A protein surface that mixes greasy, polar and charged side chains poses an awkward problem: a binder must cover the hydrocarbon without burying polar groups that have no partner. The largely helical site considered here, on the regulatory protein SoxS from Hafniaceae, was such a surface, and the binder was an antibody Fv. All the structures and binding effects below were calculated, not observed.

Target sequence: MKREKCVIQSFPAVIDWINENIHQGINAADVIRISGYSRSYFLREFQLHHGVSVSSFIKTTRLKASAQKLISTELKIFEVAQEMGFPSQSTFCQIFKGYFNMSPTEFRYRSMRPTML

Starting antibody: VH: DVQLQESGPSLVKPSQTLSLTCSVTGDSITSNPWSWIRKFPGNRLEYMGYVDRRGSTYYNPSLKSRISITRDTSKNQYYLDLNSVTTEDTATYYCANGALAYWGQGTLVTVSA VL: DIVLTQSPATLSVTPGNSVSLSCRASQSVIILLHWYQQKSHESPRLLIKADDTRASGIPSRFSGSGSGTDFTLSINSVETEDFGMYFCQQYSGSPRTFGGGTKLEIK

In silico complex, binder last:
């Protein structure tokens, strides 16, 4: 008899796993798989414990991690997009601009130089 | 819509068990995880633990062997038992849902000889 | 345990002015930080969930921002009903923890 797959016993541990793996292009399906719960149970429990969907959480976390990588490294925009698991630079820039209301290039520039404003 | 109400004694002697009930209306006890939180004098809040929709529990390690959270689905209630209390357990106790969006009114429990 | 340090402890403001309340975490909580208001003799009221999302029914003058370890609750044009205690709470690490609070009071 196989031992049941290790089940994450609390949603803080799921959050830790997301944080540790966000650079690998994880999605909600990956999180559900590692959690060991059924899809419907996990999605509902995550929402009930956190007040946000797991997909929204992953998306926002990835975008904020990308913003930090833009500040802390000299990687080109396409390299940041690739390392953060976006399917293309174009997709990354579109989603980033929708969230931050500026391009990744503009975001980096403003963050590296105090605004003249 | 969802309402939570704490009930139980306001005074407990040291070394005894503090037992509280949370009555839930407007939602089924099996449709949400449910939490206990306490607020000490001086405004410090402590998350105590939860019971999830399947009846599994999580407890704050600071309370681990002293705390028990249980539920009765037929009464739509869940419970806090805190064993071996001391005066340091004097606090206002709140029940809340898992996301801490809906809170009860709170009940002050004083632990005093 | 993740320690949340709120500053200032007390903030006096004239209604109509804007304020910012700080919450600093001892380690990253990513974006999993809630803000609560608690007025005298009331239970806590959820204002902001997951860093920057307003809870249902919360006026738009409340906004959250930040990520990682540094978080801010902003109240644009404070109203008399806004006075009371404000707490941050994280649910990234186990156990969930709360900040020590900021008292917002009328100047």
């Amino acid at each position: 008899m196989k031992r049941e797959k290790c089940v994450i016993q609390s949603f803080p541990a799921v959050i830790d796993w997301i944080n540790e793996n966000i650079h690998q292009g994880i999605n909600a399906a990956d999180v559900i798989r590692i959690s060991g719960y059924s899809r419907s149970y996990f999605l509902r429990e995550f929402q009930l414990h956190h007040g946000v969907s797991v997909s929204s959480f992953i998306k926002t976390t990835r975008l904020k991690a990308s913003a930090q990588k833009l500040i802390s490294t000299e990687l080109k925009i396409f390299e940041v997009a690739q390392e953060m698991g976006f399917p293309s630079q174009s997709t990354f820039c579109q989603i980033f601009k929708g969230y931050f209301n500026m391009s990744p290039t503009e975001f980096r520039y403003r963050s590296m130089r105090p605004t003249m404003l | 819509d969802v309402q939570l109400q704490e009930s139980g004694p306001s005074l407990v002697k040291p070394s005894q068990t503090l037992s509280l009930t949370c009555s839930v209306t407007g939602d089924s006890i099996t449709s949400n995880p449910w939490s206990w939180i306490r607020k000490f004098p001086g405004n410090r809040l402590e998350y105590m633990g939860y019971v999830d929709r399947r009846g599994s529990t999580y407890y704050n390690p600071s309370l681990k062997s002293r705390i028990s959270i249980t539920r009765d689905t037929s009464k739509n209630q869940y419970y806090l038992d805190l064993n071996s209390v001391t005066t340091e357990d004097t606090a206002t106790y709140y029940c809340a849902n898992g996301a801490l969006a809906y809170w009860g009114q709170g009940t002050l429990v004083t632990v005093s000889a | 345990d993740i320690v949340l340090t709120q500053s200032p402890a007390t903030l006096s403001v004239t209604p109509g002015n804007s304020v910012s309340l700080s919450c600093r975490a001892s380690q990253s909580v990513i974006i999993l930080l809630h803000w609560y208001q608690q007025k005298s003799h009331e239970s806590p009221r959820l204002l902001i969930k997951a860093d920057d999302t307003r809870a249902s029914g919360i006026p738009s003058r409340f906004s959250g921002s930040g990520s990682g370890t540094d978080f801010t609750l902003s109240i644009n044009s404070v109203e008399t009903e806004d006075f009371g205690m404000y707490f941050c709470q994280q649910y990234s690490g186990s156990p969930r923890t709360f900040g020590g609070g900021t008292k917002l009071e009328i100047k």

The prefixes H: and L: mark the antibody's heavy and light chains, each numbered sequentially, and residues without a prefix belong to the target. The starting design, the first lead, could not be placed on SoxS with confidence.

## Round 1

The swaps were Y to L at position H:50, in CDR-H2, and L to A at position L:32, in CDR-L1. Neither old residue had reliable contacts to read. The variant came out behind in the prediction. Its placement was also uncertain, so the cost of these smaller side chains had no structural explanation.

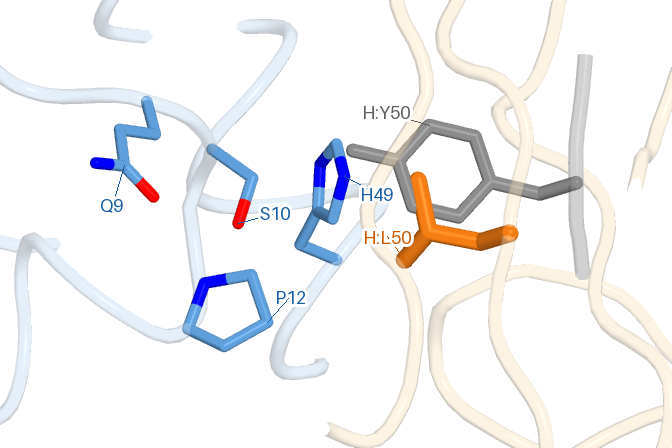
Y to L at H:50 near Q9, P12 and H49, with the old side chain gray, the new one orange and target residues blue. Dashes in these pictures mark polar contacts in a single prediction; the text counts only contacts that most of the models share.

## Round 2

Again from the start, N became D at position H:32, in CDR-H1, and S became G at position H:56, in CDR-H2. Their original contacts were unknown. This pair came out far ahead in the prediction and became the current lead.

The antibody now had a defined position, yet H:D32 only grazed L48 and H:G56 made no lasting contact. An effect on loop shape was plausible, but neither swap could be credited alone.

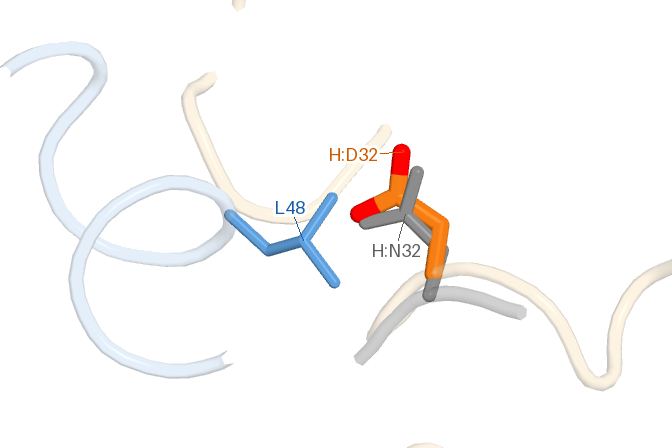
N to D at H:32, shown with L48.

## Round 3

The single swap was S to G at position H:31, a CDR-H1 residue whose backbone hydrogen-bonded to R44. The prediction put it far behind the current lead, with no dependable placement. Glycine keeps the backbone atoms but allows them more freedom, which may have unsettled the loop.

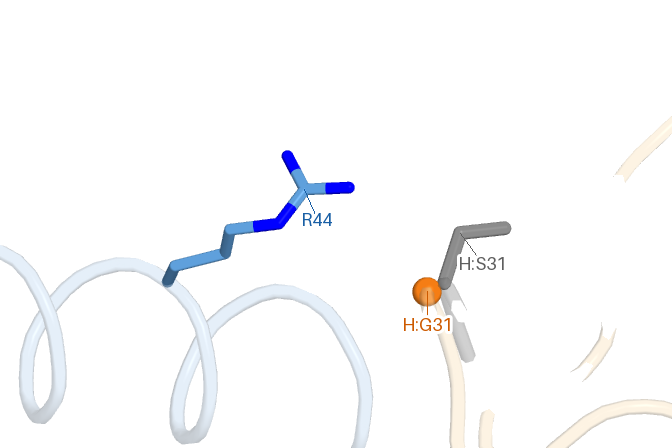
S to G at H:31, overlaid on the earlier pose beside R44.

## Round 4

L to R at position L:32 came with Y to Q at position L:91, in CDR-L3. The leucine had packed against I15 and F57, and the tyrosine against P12, H49 and H50. Together the swaps fell far behind in the prediction, and the docking became uncertain. A charge on that hydrophobic patch was a likely liability, though the glutamine could have contributed.

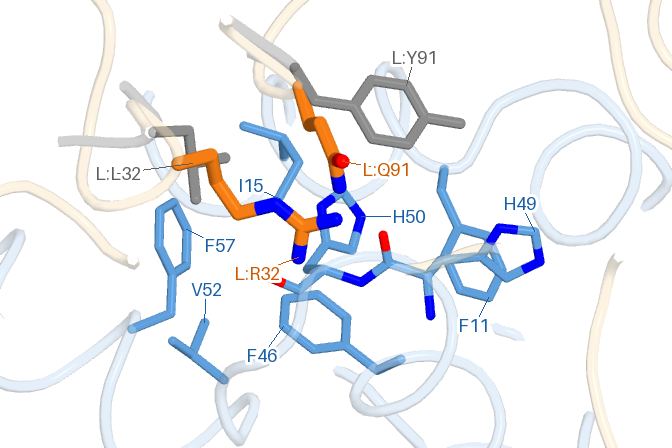
L to R at L:32 and Y to Q at L:91, overlaid on the earlier pose near I15, H49, H50 and F57.

## Round 5

Next came I to L at position L:31 and D to S at position L:52, in CDR-L2. The isoleucine lay against F57, T60 and K64, while the aspartate formed a salt bridge with K64 and a hydrogen bond to Y99. The result was far behind in the prediction, without a clear binding mode. Altered side-chain branching, the lost charge or both could have been responsible.

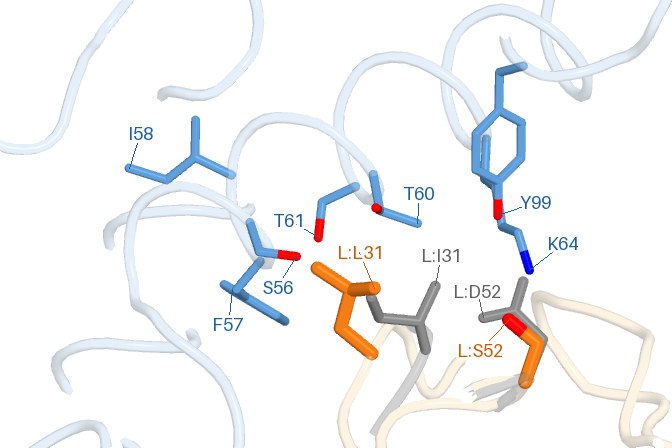
I to L at L:31 and D to S at L:52, overlaid on the earlier pose near F57, T60, K64 and Y99.

## Round 6

P to A at position H:33 was paired with L to I at position L:33. The proline rested on L48 and H49; the leucine had no steady contact with SoxS. In the prediction this variant trailed far behind and could not be placed reliably. Proline's ring supplies both packing surface and backbone rigidity, so its loss was the more obvious suspect, though it was not tested alone.

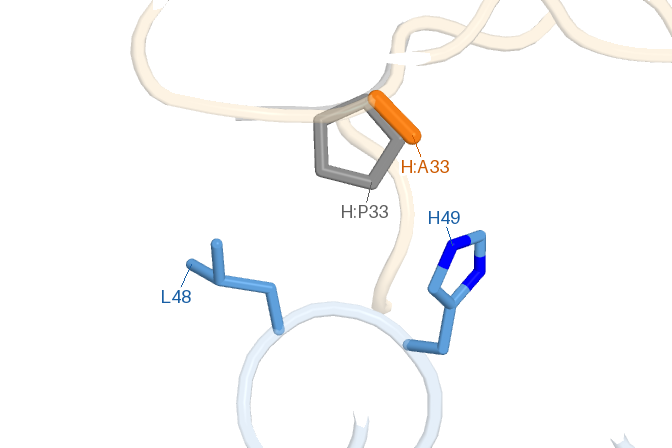
P to A at H:33, overlaid on the earlier pose with L48 and H49.

## Round 7

This round changed only R to K at position H:53, in CDR-H2. The arginine packed against R44, E45 and L48 and formed a salt bridge with E45, despite the nearby positive charge of R44. Lysine came out far behind in the prediction, and the defined pose disappeared. Since the charge was preserved, arginine's reach and flat, hydrogen-bonding guanidinium group probably mattered.

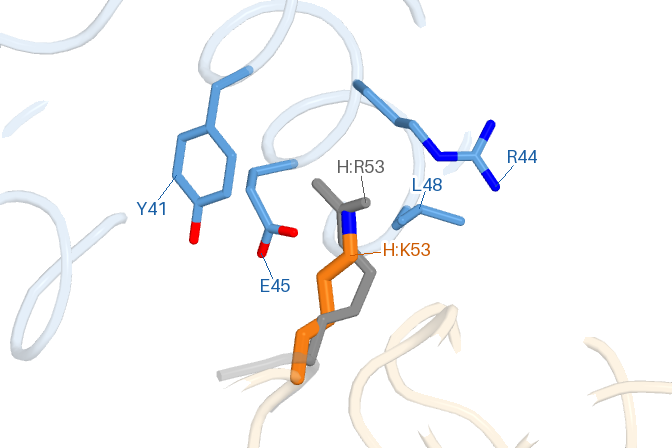
R to K at H:53, overlaid on the earlier pose among Y41, R44, E45 and L48.

## Round 8

The swaps were S to D at position H:31, whose backbone bonded to R44, and Y to S at position H:50, whose ring lay on H49. The prediction left the pair far behind, with no settled placement. Aspartate might have seemed a natural partner for R44, but any attraction evidently failed to offset a disturbed loop or the missing aromatic ring.

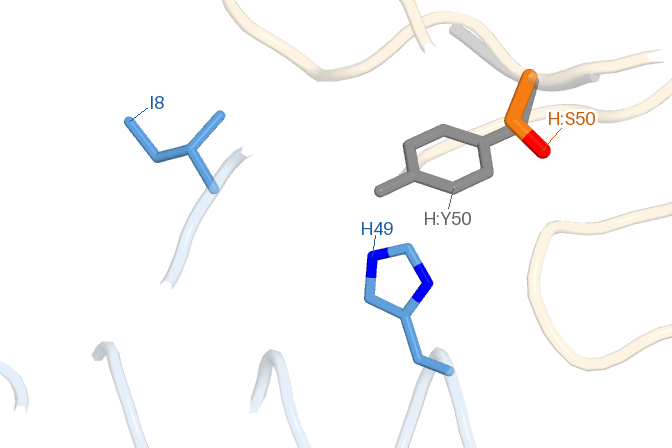
Y to S at H:50, overlaid on the earlier pose near I8 and H49.

## Round 9

D to S at position H:32 accompanied I to V at position L:31. The aspartate had brushed L48, and the isoleucine had covered F57, T60 and K64. This variant came out behind in the prediction, although it kept a defined pose.

Serine still brushed L48, and valine touched F57, T60 and T61 but no longer K64. Elsewhere, L:I30 lost F57, L:A50 lost V52, and H:D52 approached the like-charged E45. New contacts from H:R53 to the Y41 backbone and from L:L32 to H50 apparently did not compensate.

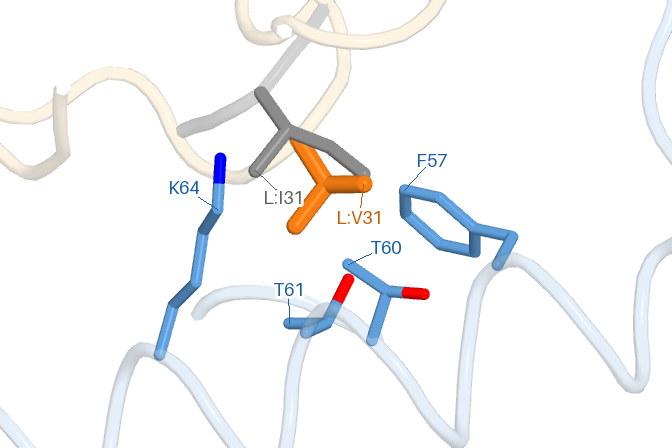
I to V at L:31, with F57, T60, T61 and K64.

## Round 10

Two side chains grew: D to E at position H:52 and G to A at position L:93. The aspartate had no lasting target contact, and the glycine only skimmed P12. The design landed far behind in the prediction, its placement uncertain. Such sparse contacts explained little, though a longer acid might have met repulsion from E45.

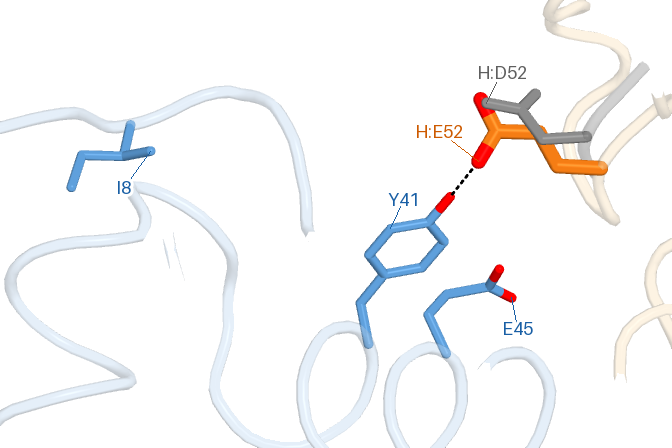
D to E at H:52, near I8, Y41 and E45.

## Round 11

G to L at position H:98, in CDR-H3, was combined with L to F at position L:32. The glycine lightly touched L48 and H49, and the leucine sat on I15 and F57. Far behind in the prediction, the variant had no trustworthy pose. Both swaps added hydrophobic bulk, perhaps where there was no room for it.

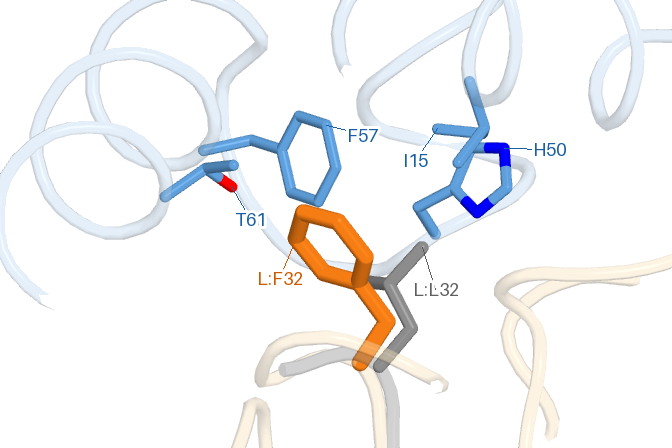
L to F at L:32, overlaid on the earlier pose near I15, H50 and F57.

## Round 12

S became L at position H:31, and A became G at position L:50, in CDR-L2. The serine had provided the backbone bond to R44, and the alanine had packed on V52. The pair finished behind in the prediction but remained docked.

Leucine merely grazed L48, without the R44 bond, and glycine made no steady contact. L:I30 lost N19, L:L32 traded I15 for H50, H:Y58 gained P12, and H:D52 again neared E45. Lost packing and charge repulsion plausibly outweighed the gains.

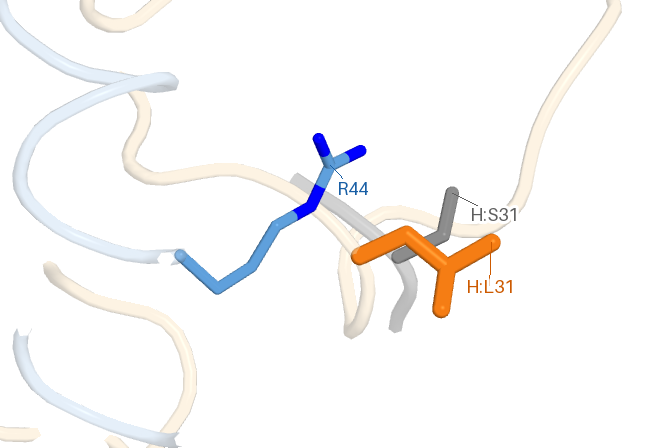
S to L at H:31, shown with R44.

## Round 13

The swaps were R to Y at position H:53 and I to T at position L:31. The arginine had paired with E45 and packed on R44 and L48; the isoleucine had met F57, T60 and K64. The prediction placed this design far behind, with no clear binding mode. Tyrosine cannot form the salt bridge, and threonine brings a hydroxyl toward F57, so either could have hurt.

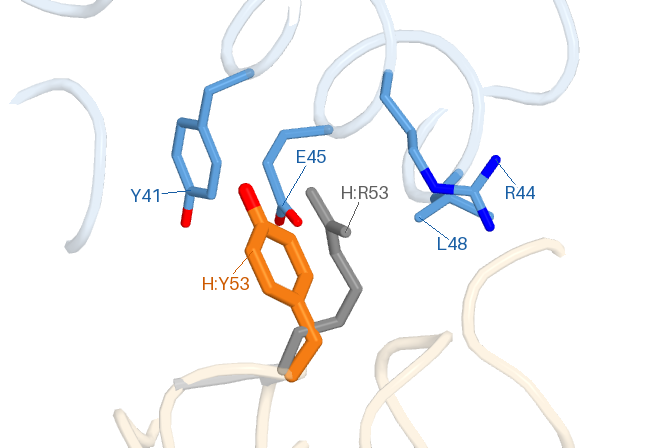
R to Y at H:53, overlaid on the earlier pose among Y41, R44, E45 and L48.

## Round 14

D to G at position H:32, beside L48, came with S to R at position L:94, where serine packed against P12. They came out far behind in the prediction and lost the defined placement. Glycine may have loosened CDR-H1, or the long arginine may have crowded P12.

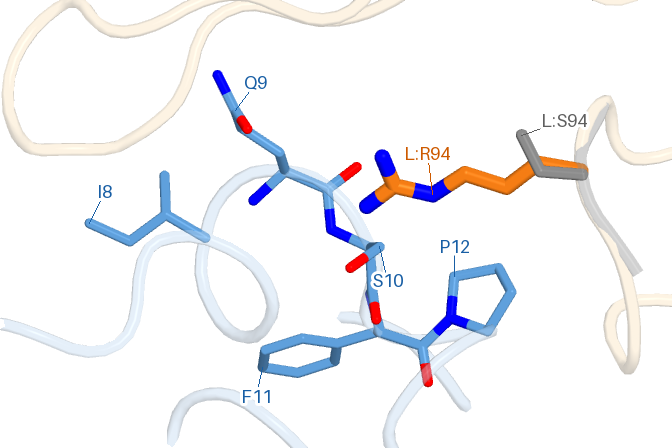
S to R at L:94, overlaid on the earlier pose beside I8 through P12.

## Round 15

I to V at position L:30 was paired with R to T at position L:96, in CDR-L3. The isoleucine packed on N19, F57 and T61, while the arginine just reached H49. This combination ended far behind in the prediction and docked ambiguously. Both replacements were shorter and may have fallen short of their partners.

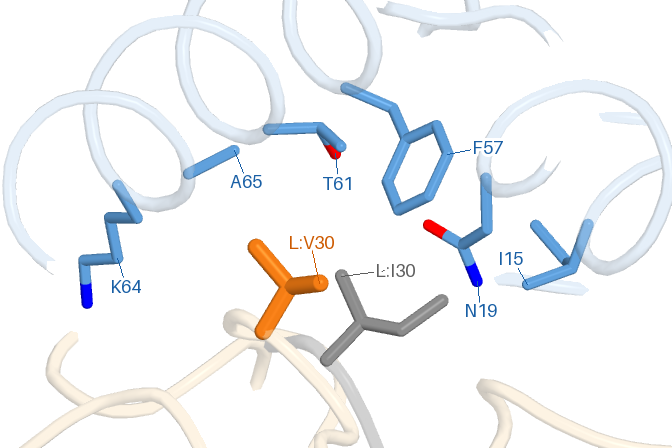
I to V at L:30, near I15, N19, F57 and T61.

## Round 16

Here the swaps were D to V at position L:52 and R to L at position L:96. The aspartate had bonded to K64 and Y99, and the arginine had lightly contacted H49. The prediction had them far behind, with no reliable pose. Hydrocarbon side chains probably suited these polar neighbors poorly, though the two effects could not be separated.

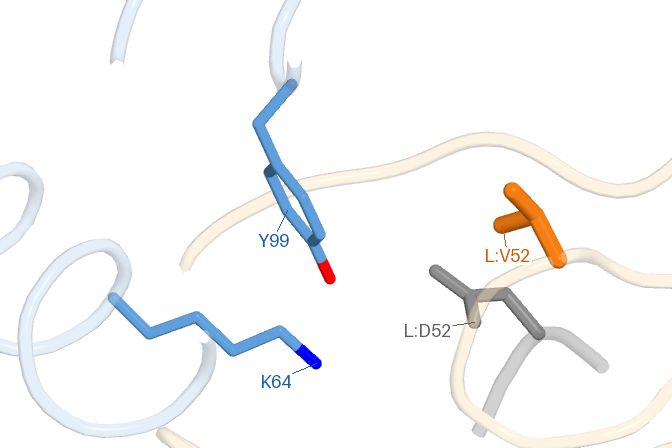
D to V at L:52, with K64 and Y99.

## Round 17

The lone swap was Y to S at position L:91, whose ring packed against P12, H49 and H50. It came out ahead in the prediction and joined the round 2 swaps in the current lead.

Serine hydrogen-bonded to H50. In addition, H:Y50 bonded to the Q9 backbone, H:Y58 packed on I8, and L:I30 reached I15. A small hydroxyl apparently let the surfaces settle together better than the ring had. The longer glutamine of round 4 might not have done so, but its partner swap obscured the comparison.

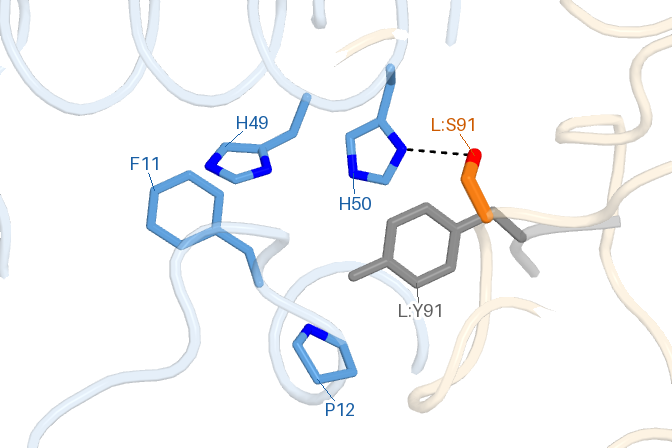
Y to S at L:91, with F11, P12, H49 and H50.

## Round 18

D to G at position L:52 came with R to K at position L:96. In the current lead, the aspartate hydrogen-bonded to Y99, and the arginine to both the backbone and side chain of H49. The pair moved ahead in the prediction, and both swaps were kept.

Glycine only brushed Y99, and lysine retained the bond to the H49 backbone. Neighboring L:D51 now packed on V52, hydrogen-bonded to S56 and made a backbone hydrogen bond to Y99. Meanwhile, L:K49 lost G51 and V52, and H:Y58 lost I8. Glycine may have let CDR-L2 rearrange in a way that serine and valine could not, although those earlier variants had a different background and different partner swaps.

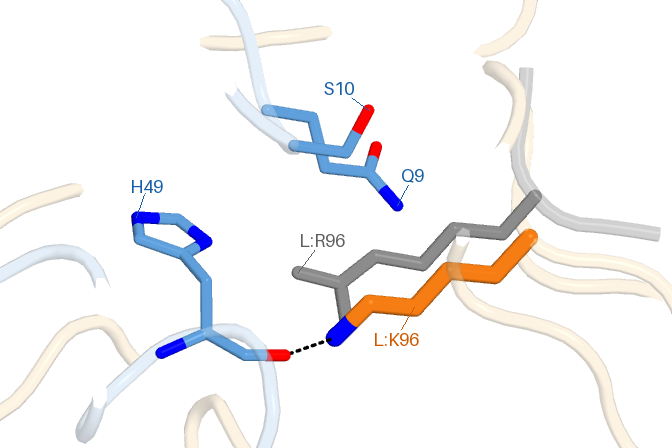
R to K at L:96, with Q9, S10 and H49.

## What this target wants

The round 18 design was the best overall, far ahead of the start in the prediction and with a confidently modelled interface. It carried H:D32, H:G56, L:G52, L:S91 and L:K96.

Final antibody: VH: DVQLQESGPSLVKPSQTLSLTCSVTGDSITSDPWSWIRKFPGNRLEYMGYVDRRGGTYYNPSLKSRISITRDTSKNQYYLDLNSVTTEDTATYYCANGALAYWGQGTLVTVSA VL: DIVLTQSPATLSVTPGNSVSLSCRASQSVIILLHWYQQKSHESPRLLIKADGTRASGIPSRFSGSGSGTDFTLSINSVETEDFGMYFCQQSSGSPKTFGGGTKLEIK

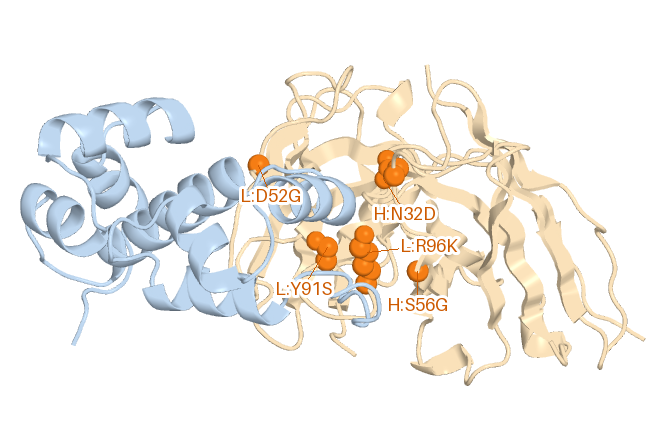
The final complex, with the target pale blue, the binder pale orange and the side chains changed from the start as orange spheres.

The predictions favored medium-sized aliphatic side chains at L:I30, L:I31 and L:L32, which together covered F57 and its neighbors I15, N19, H50 and T60. On the heavy chain, H:D32 and H:P33 met L48, while H:P33 and H:Y50 packed on H49. H:R53 paired with E45, and lysine was no substitute.

Polar groups of suitable length were favored at the histidines: a small hydroxyl at L:91 for H50, and a long, basic donor at L:96 for the H49 backbone. Beside L:G52, L:D51 engaged V52, S56 and Y99. Backbone hydrogen bonds from H:A99 to L48 and from L:G66 to K64 added further anchors.

The clearest things to avoid, judging by single swaps in the predictions, were glycine at H:31 and lysine at H:53. Paired swaps also argued, less decisively, against shrinking or adding charge to the hydrophobic CDR-L1 residues, adding bulk at H:98 or L:94, and placing hydrocarbon side chains at L:52 and L:96.